Engineer: The target is the putative DNA-binding transcriptional regulator AlpA from Actinomycetes, possibly just one domain of it: MAAATKSRPRPGYANTDQAAAYLGVAKQTLANWRSTGRGPKFSRRGRVVRYRWADLDAWMAGEQR

The starting antibody Fv, numbered sequentially along each chain, is: VH: QVQLQQSGAEVKKPGSSVKVSCKASGGDFIFWIISWVRQAPGQGLEWMGGIDLFYDITNYAQKFQGRVTITADESTSTAYMELSSLRSEDTAVYYCAQLNRLHWALDYWGKGTLVTVSS VL: SYVLTQPPSASGTPGQRVAISCSGSNSNLGKYNIHWYQQLPGAAPKLLIYSNNKRRSGVPDRFSGSNSGTSASLAISRLQSEDEADYYCAASKYGSIDWVFGGGTKVTVL

Modelled complex:
């Protein structure tokens, strides 16, 4: 197996549509995770939800363990 | 629905090149990771390389380094694998597959493209 | 480069349990996630098990996987005639797009 080179965490934010597409899940799945205390870290200001790209990657890394 | 539509079978002469396409649908292509895996007749699966569009990473198996080029065209949602300096041993079915980021597994597969290398 | 080794064949009669091993070229298999694929004749591979022991949606619970850290295994309980296929283990690490496949195991249902 060739040596793996990991990229640096990408700065910035995803909205719910982008996060769902990135993870390959439905938006409803992310919403359910938010409401049940599961899934990636997010921030909320009013109705606006955003995810750091780095937090999406970190959450997925933790799920692999 | 995630789907990968591959180009049709090809017959090639030794020494030439082949470029196989893999058109993606049912998702947002910019976030995809596409791998290429081949299978010679009666043989096993062999990973050739892959491309992560979001992080702009391309990597190849050592065996194919220097002969394989993997690219993508975001405007057509299509990934490509080009293999040069073809030999009879390159006769195989060439698959594209999408690496699911959530599971980190090759989950969705194209139907394969038969490339036959003969004189 | 890392190599995965599988037995070339395995067989059983309907109702039996068949297990397929997958071993790495060194004892560090526990550093990898092991996935299992079924390939029916003329078809593309189909993901059965991902991340060592997790079943893909729609895969019957008679398929199970494990990774002990030195060897991985796919078990098929209550073997059925439609399980006759080639089975491949594959290794990945999270965050790496690199992959390795085992040589495959042909399962015959007698």

Analyst: All structures and binding effects here are model predictions, and experiments might show something different.

Engineer: The first step is VL S96->M, in CDR-L3, where the serine grazes target A4. What happens?

Analyst: It is predicted to diminish binding sharply, and the complex has no reliable pose. The longer side chain may be hard to accommodate, though so faint a contact explains little.

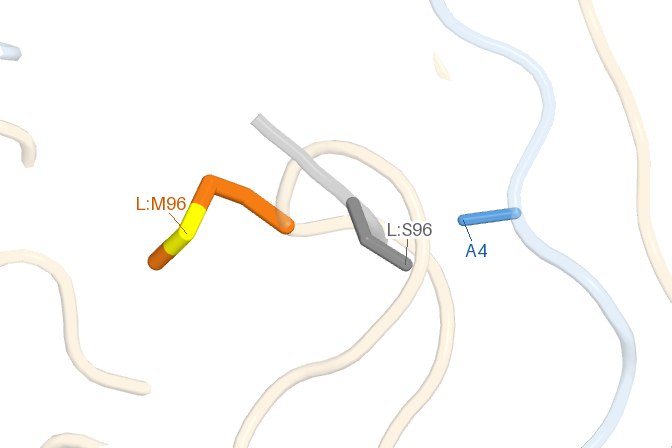
VL S96->M is overlaid on the earlier pose near target A4, with the old side chain gray, the new one orange and target residues blue. Dashes in these pictures mark polar contacts in a single prediction; the text goes by what most predictions agree on, which may be fewer bonds.

Engineer: What about VH F31->G? This CDR-H1 ring rests against target Q18, A21, Y22 and W53.

Analyst: The mutation is predicted to be highly deleterious, leaving the binding mode uncertain. Glycine removes the ring and loosens the backbone, probably leaving that largely hydrophobic patch uncovered.

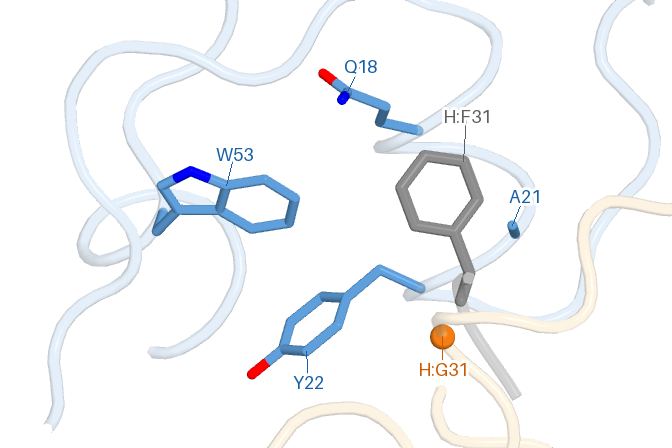
VH F31->G is shown with target Q18, A21, Y22 and W53.

Engineer: VL A91 in CDR-L3 just brushes target M1. How does VL A91->W fare?

Analyst: It is predicted to be neutral, so the starting design remains the reference. Tryptophan finds no lasting target contact, and VL S51 loses its hydrogen bond to target Q64. The added bulk seems to contribute nothing.

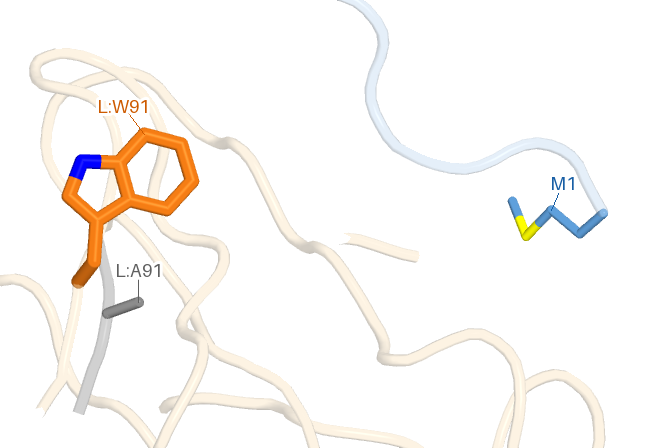
VL A91->W is shown with target M1.

Engineer: Next is VL Y94->E. This CDR-L3 tyrosine hydrogen-bonds to the backbone of target D57 and lies against M60, A61 and Q64.

Analyst: That is predicted to diminish binding, and no dependable pose emerges. Glutamate lacks the ring's broad packing surface and would bring negative charge near target D57, either of which could hurt.

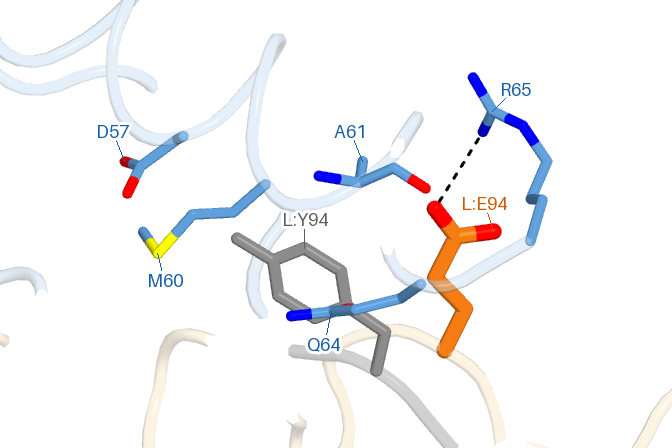
VL Y94->E is shown with target D57, M60, A61, Q64 and R65.

Engineer: Back at the ring on target Q18, A21, Y22 and W53, what does VH F31->Y do?

Analyst: It is predicted to boost binding and becomes the reference. Tyrosine keeps the packing with target A21, Y22 and W53, though not Q18 in this model. It likely preserves the aromatic fit while offering a hydroxyl to the polar surroundings, but no new hydrogen bond appears to account for the gain.

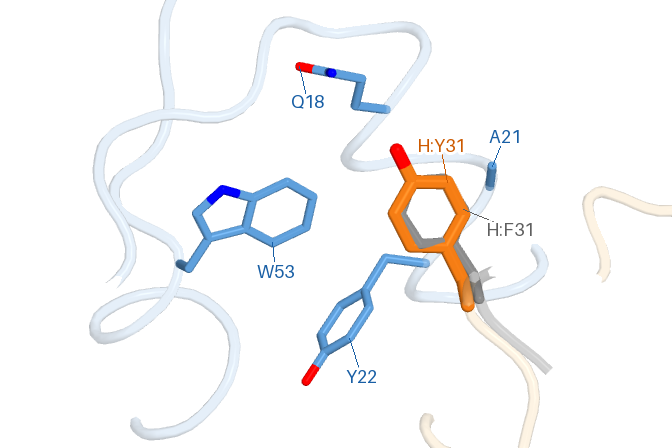
VH F31->Y is shown with target Q18, A21, Y22 and W53.

Engineer: And VH L102->E, in CDR-H3? Leucine sits against target W59, and its backbone hydrogen-bonds to target Q64.

Analyst: This one is predicted to be strongly deleterious, with no trustworthy pose. Burying a carboxylate against a hydrophobic surface means stripping away its water, which plausibly explains the loss.

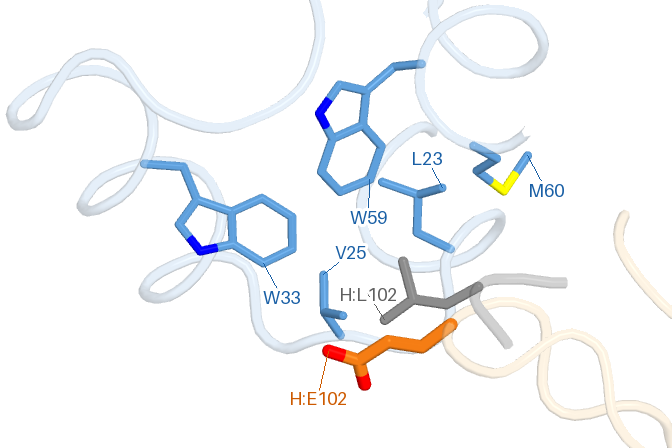
VH L102->E is overlaid on the earlier pose with target L23, V25, W33, W59 and M60.

Engineer: In the same loop, VH N100 makes only glancing contact with target L23. What comes of VH N100->H?

Analyst: The change is predicted to be beneficial, and it joins VH Y31 in the reference. Histidine presses against target G24 and hydrogen-bonds to its backbone. The pose shifts, and VH R101 gives up its hydrogen bond to target Y22. Glycine leaves its backbone accessible, which probably suits a flat, polar ring.

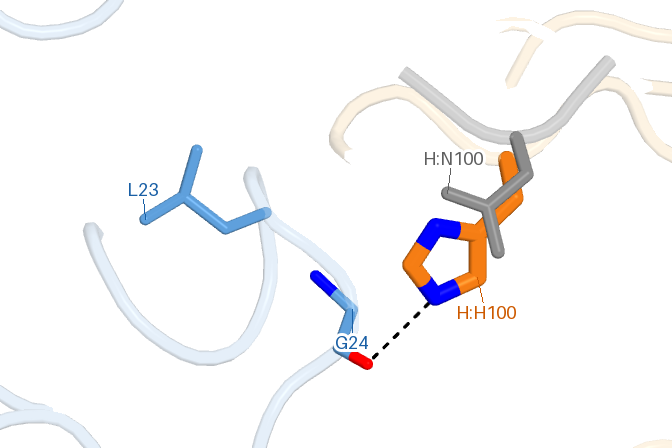
VH N100->H is shown with target L23 and G24.

Engineer: How about VL D98->Q, at a CDR-L3 position with no persistent target contact?

Analyst: Predicted binding is essentially unchanged, so the aspartate stays. Glutamine only skims target A3 and A4 in the N-terminal loop, apparently too lightly to matter.

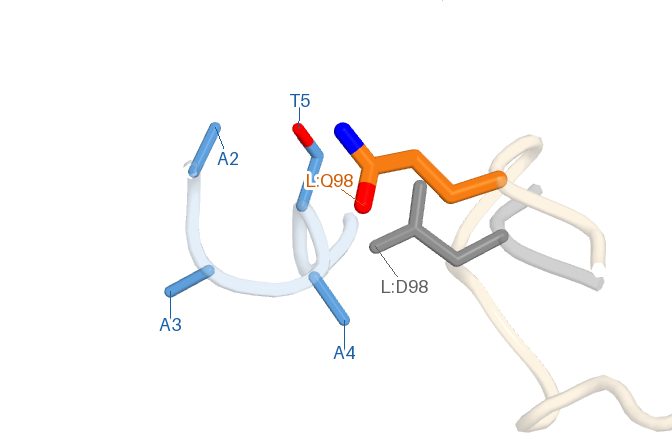
VL D98->Q is shown with target A2, A3, A4 and T5.

Engineer: Now take VH F54->D / VL G30->D / VL K54->Y. VH F54, in CDR-H2, nestles against target R10, Y22 and W53, with a backbone hydrogen bond to R10. VL G30 in CDR-L1 has no stable contact, and VL K54 in CDR-L2 grazes target E63.

Analyst: Together they are predicted to diminish binding greatly, and the pose cannot be placed with confidence. Losing the phenylalanine's packing is a plausible cause, but this step cannot separate the mutations.

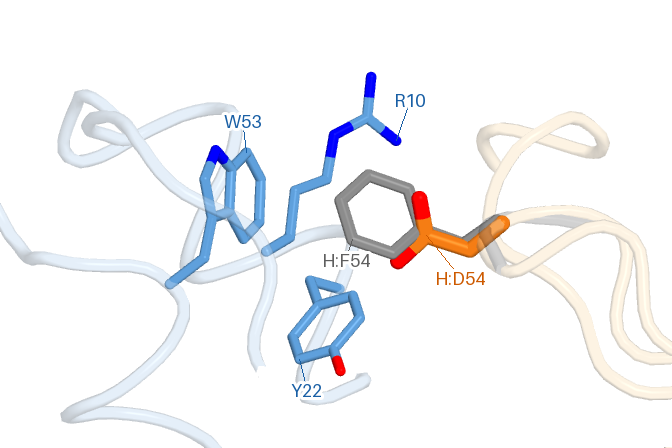
VH F54->D is overlaid on the earlier pose with target R10, Y22 and W53.

Engineer: What of VH Y31->F / VH H100->V / VL S96->D? In the reference, the tyrosine covers target Q18, A21, Y22 and W53, the histidine bonds to target G24, and the serine has no regular contact.

Analyst: The combination is predicted to be deleterious. Phenylalanine covers the same patch, valine merely brushes target L23 and G24, and aspartate stays out of contact. VH L102 gains packing with target V25 and W33, evidently not enough to compensate. Losing the hydroxyl and the bond to target G24 may both matter, though neither is isolated here.

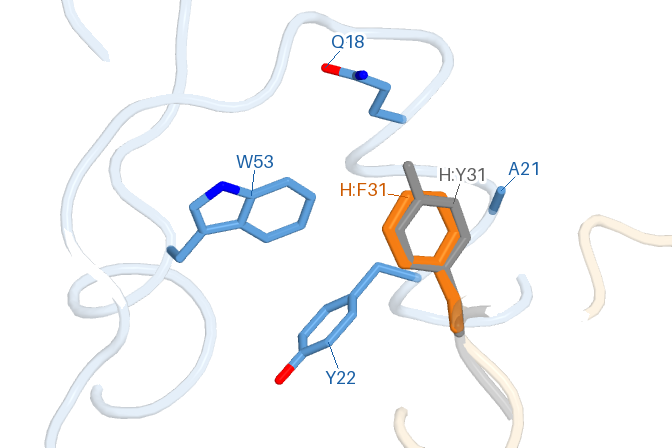
VH Y31->F is shown with target Q18, A21, Y22 and W53.

Engineer: Then there is VH D28->T / VH Y31->F / VL S96->D. The CDR-H1 aspartate lightly touches target A21, and the other two start as in the previous step.

Analyst: This set is predicted to diminish binding severely. The pose moves: VH F31 leaves its patch and only grazes target V48, VH T28 has no lasting contact, and VL D96 forms a salt bridge with target R52. That bridge seems a poor trade for the aromatic packing, but no single mutation can be blamed.

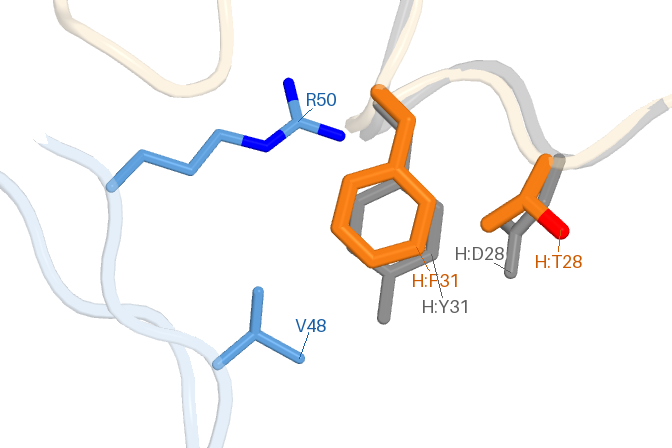
VH Y31->F / VH D28->T is shown near target V48 and R50, with the old binder overlaid on the new pose.

Engineer: VH R101 in CDR-H3 lies along target Y22 and M60. What does VH R101->W give?

Analyst: It is predicted to be very deleterious, and the pose becomes unreliable. Arginine is slender and flexible, so a rigid double ring may not fit the same space. The lost charge could also matter.

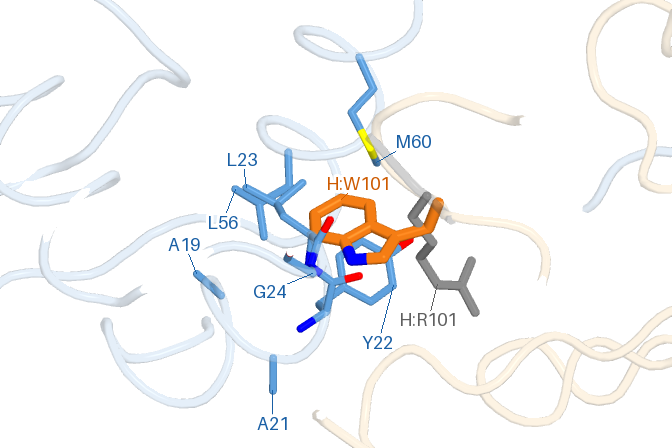
VH R101->W is overlaid on the earlier pose with target A19, A21, Y22, L23, G24, L56 and M60.

Engineer: And within VH R101->W / VH L102->I / VL D98->I? The arginine contacts target Y22 and M60, the leucine contacts target W59 and Q64, and the aspartate has no consistent partner.

Analyst: These too are predicted to diminish binding drastically, without a credible pose. The tryptophan alone already gives a large predicted loss, so we learn little about either isoleucine.

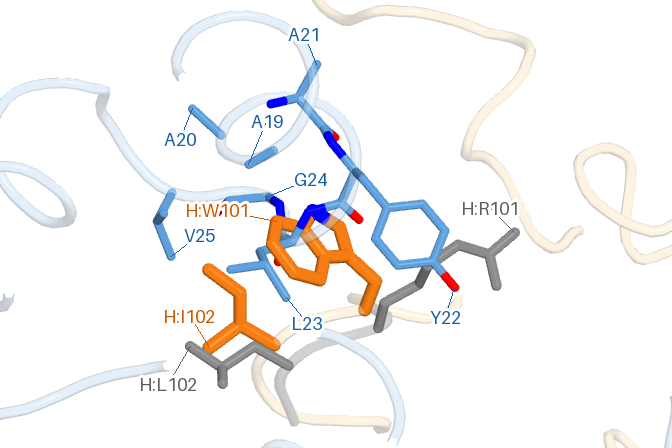
VH L102->I / VH R101->W is overlaid on the earlier pose with target A19, A20, A21, Y22, L23, G24 and V25.

Engineer: VH W104, also in CDR-H3, just reaches target Q64. What about VH W104->F?

Analyst: The swap is predicted to be neutral and is not kept. Phenylalanine makes no sustained contact, and VL N33 loses its hydrogen bond to target Q64. The tryptophan probably adds little to the interface.

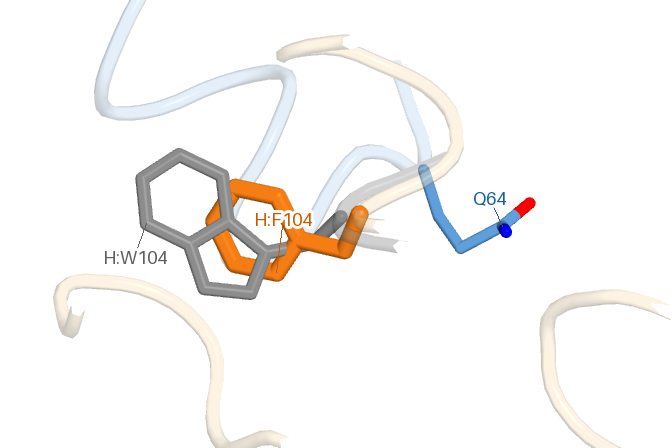
VH W104->F is shown with target Q64.

Engineer: How does VH F54->K go, replacing the ring against target R10, Y22 and W53?

Analyst: It is predicted to diminish binding substantially. Lysine still lies against target Y22 and W53, but the packing and backbone bond with R10 disappear. The pose shifts, and VL Y94 loses its bond to target D57. Repulsion from target R10 may contribute, but since the aspartate-containing variant also fares poorly, the missing ring is the simpler shared explanation.

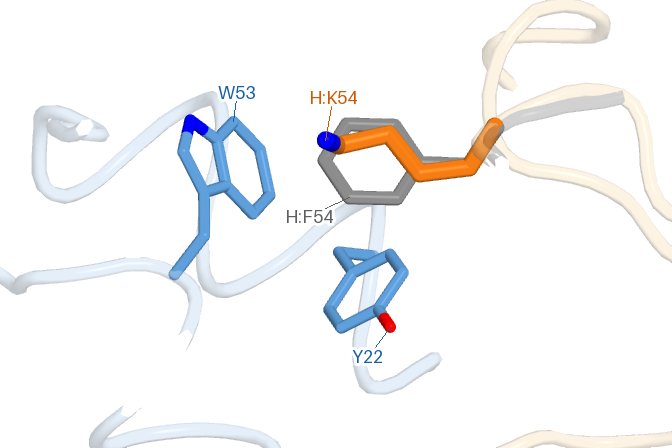
VH F54->K is shown with target Y22 and W53, with the old binder overlaid on the new pose.

Engineer: Consider VH D28->A / VH W104->Q / VL S92->T. The aspartate grazes target A21, the tryptophan grazes target Q64, and the CDR-L3 serine has no steady partner.

Analyst: The trio is predicted to boost binding, making it the new reference. VH Q104 settles against target Q64, while VH A28 still only grazes A21 and VL T92 stays out of contact.

The pose shifts as well. VH Y55 gains packing with target P9 and a hydrogen bond to the R10 backbone, and the VH R101 backbone bonds to target Q64. VL N33 loses its earlier bond to target Q64, and VL Y94 lets go of target D57 and M60. A slimmer, polar residue at VH 104 may let CDR-H3 sit closer, but the credit belongs to the set.

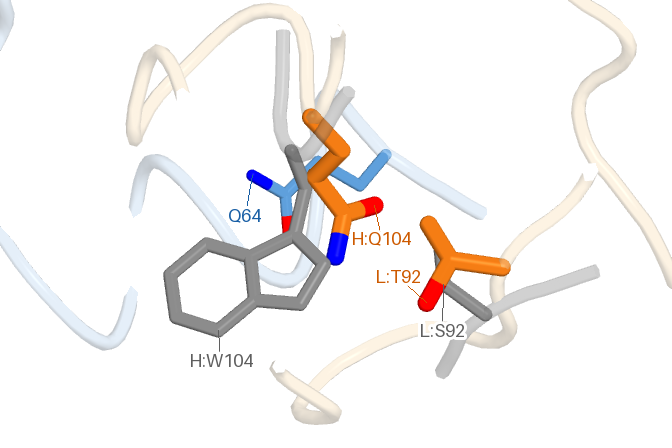
VH W104->Q / VL S92->T is shown with target Q64.

Engineer: VL Y94 now rests on target Q64 and R65. What does VL Y94->F do?

Analyst: It is predicted to be neutral, so tyrosine stays. Phenylalanine keeps the same contacts. Taken with the earlier glutamate result, this suggests that the ring matters more than the hydroxyl, at least in this pose.

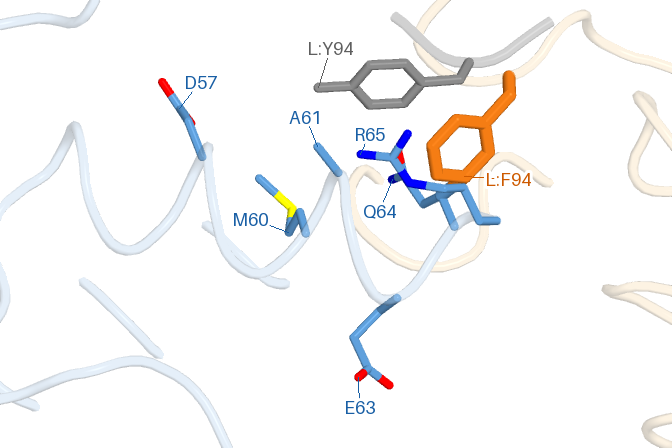
VL Y94->F is shown with target D57, M60, A61, E63, Q64 and R65.

Engineer: Which design comes out best overall?

Analyst: The one carrying VH D28->A / VH F31->Y / VH N100->H / VH W104->Q / VL S92->T. It is predicted to bind far better than the start, with a confidently modelled interface. Its sequence is: VH: QVQLQQSGAEVKKPGSSVKVSCKASGGAFIYWIISWVRQAPGQGLEWMGGIDLFYDITNYAQKFQGRVTITADESTSTAYMELSSLRSEDTAVYYCAQLHRLHQALDYWGKGTLVTVSS VL: SYVLTQPPSASGTPGQRVAISCSGSNSNLGKYNIHWYQQLPGAAPKLLIYSNNKRRSGVPDRFSGSNSGTSASLAISRLQSEDEADYYCAATKYGSIDWVFGGGTKVTVL

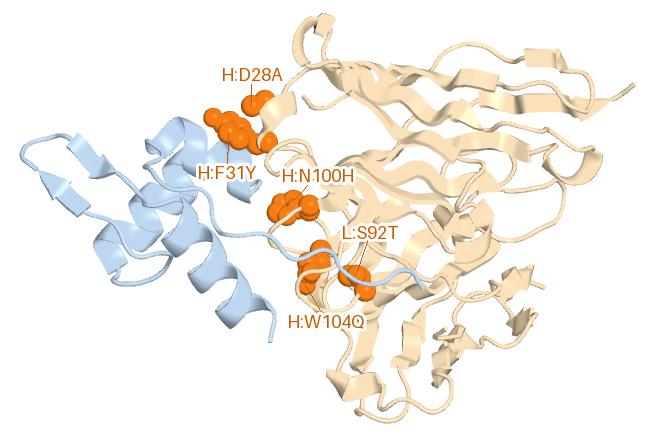
The final complex shows the target in pale blue, the binder in pale orange and side chains that differ from the start as orange spheres.

Engineer: So what does this target want from a binder?

Analyst: The predictions favor aromatic rings at VH 31 and VH 54 over target Y22 and W53. Tyrosine does best at VH 31, and in the final model it hydrogen-bonds to target Q18. Alongside, VH F54 and VH Y55 hold target R10, and VH Y55 also bonds to target D57.

In CDR-H3, they favor histidine at VH 100 for the target G24 backbone, flexible arginine at VH 101 along target Y22 and M60, and hydrophobic leucine at VH 102 against target W59 and M60. Target Q64 gathers backbone hydrogen bonds from VH R101 and VH L102, a bond from VL N33 to its own backbone, and packing from VH Q104 and a ring at VL 94.

They argue against removing the ring at VH 31, putting charge at VH 54, placing glutamate at VH 102 or VL 94, and using tryptophan at VH 101. Near the target's N-terminus, the single mutations bring no predicted gain, and methionine at VL 96 is best avoided.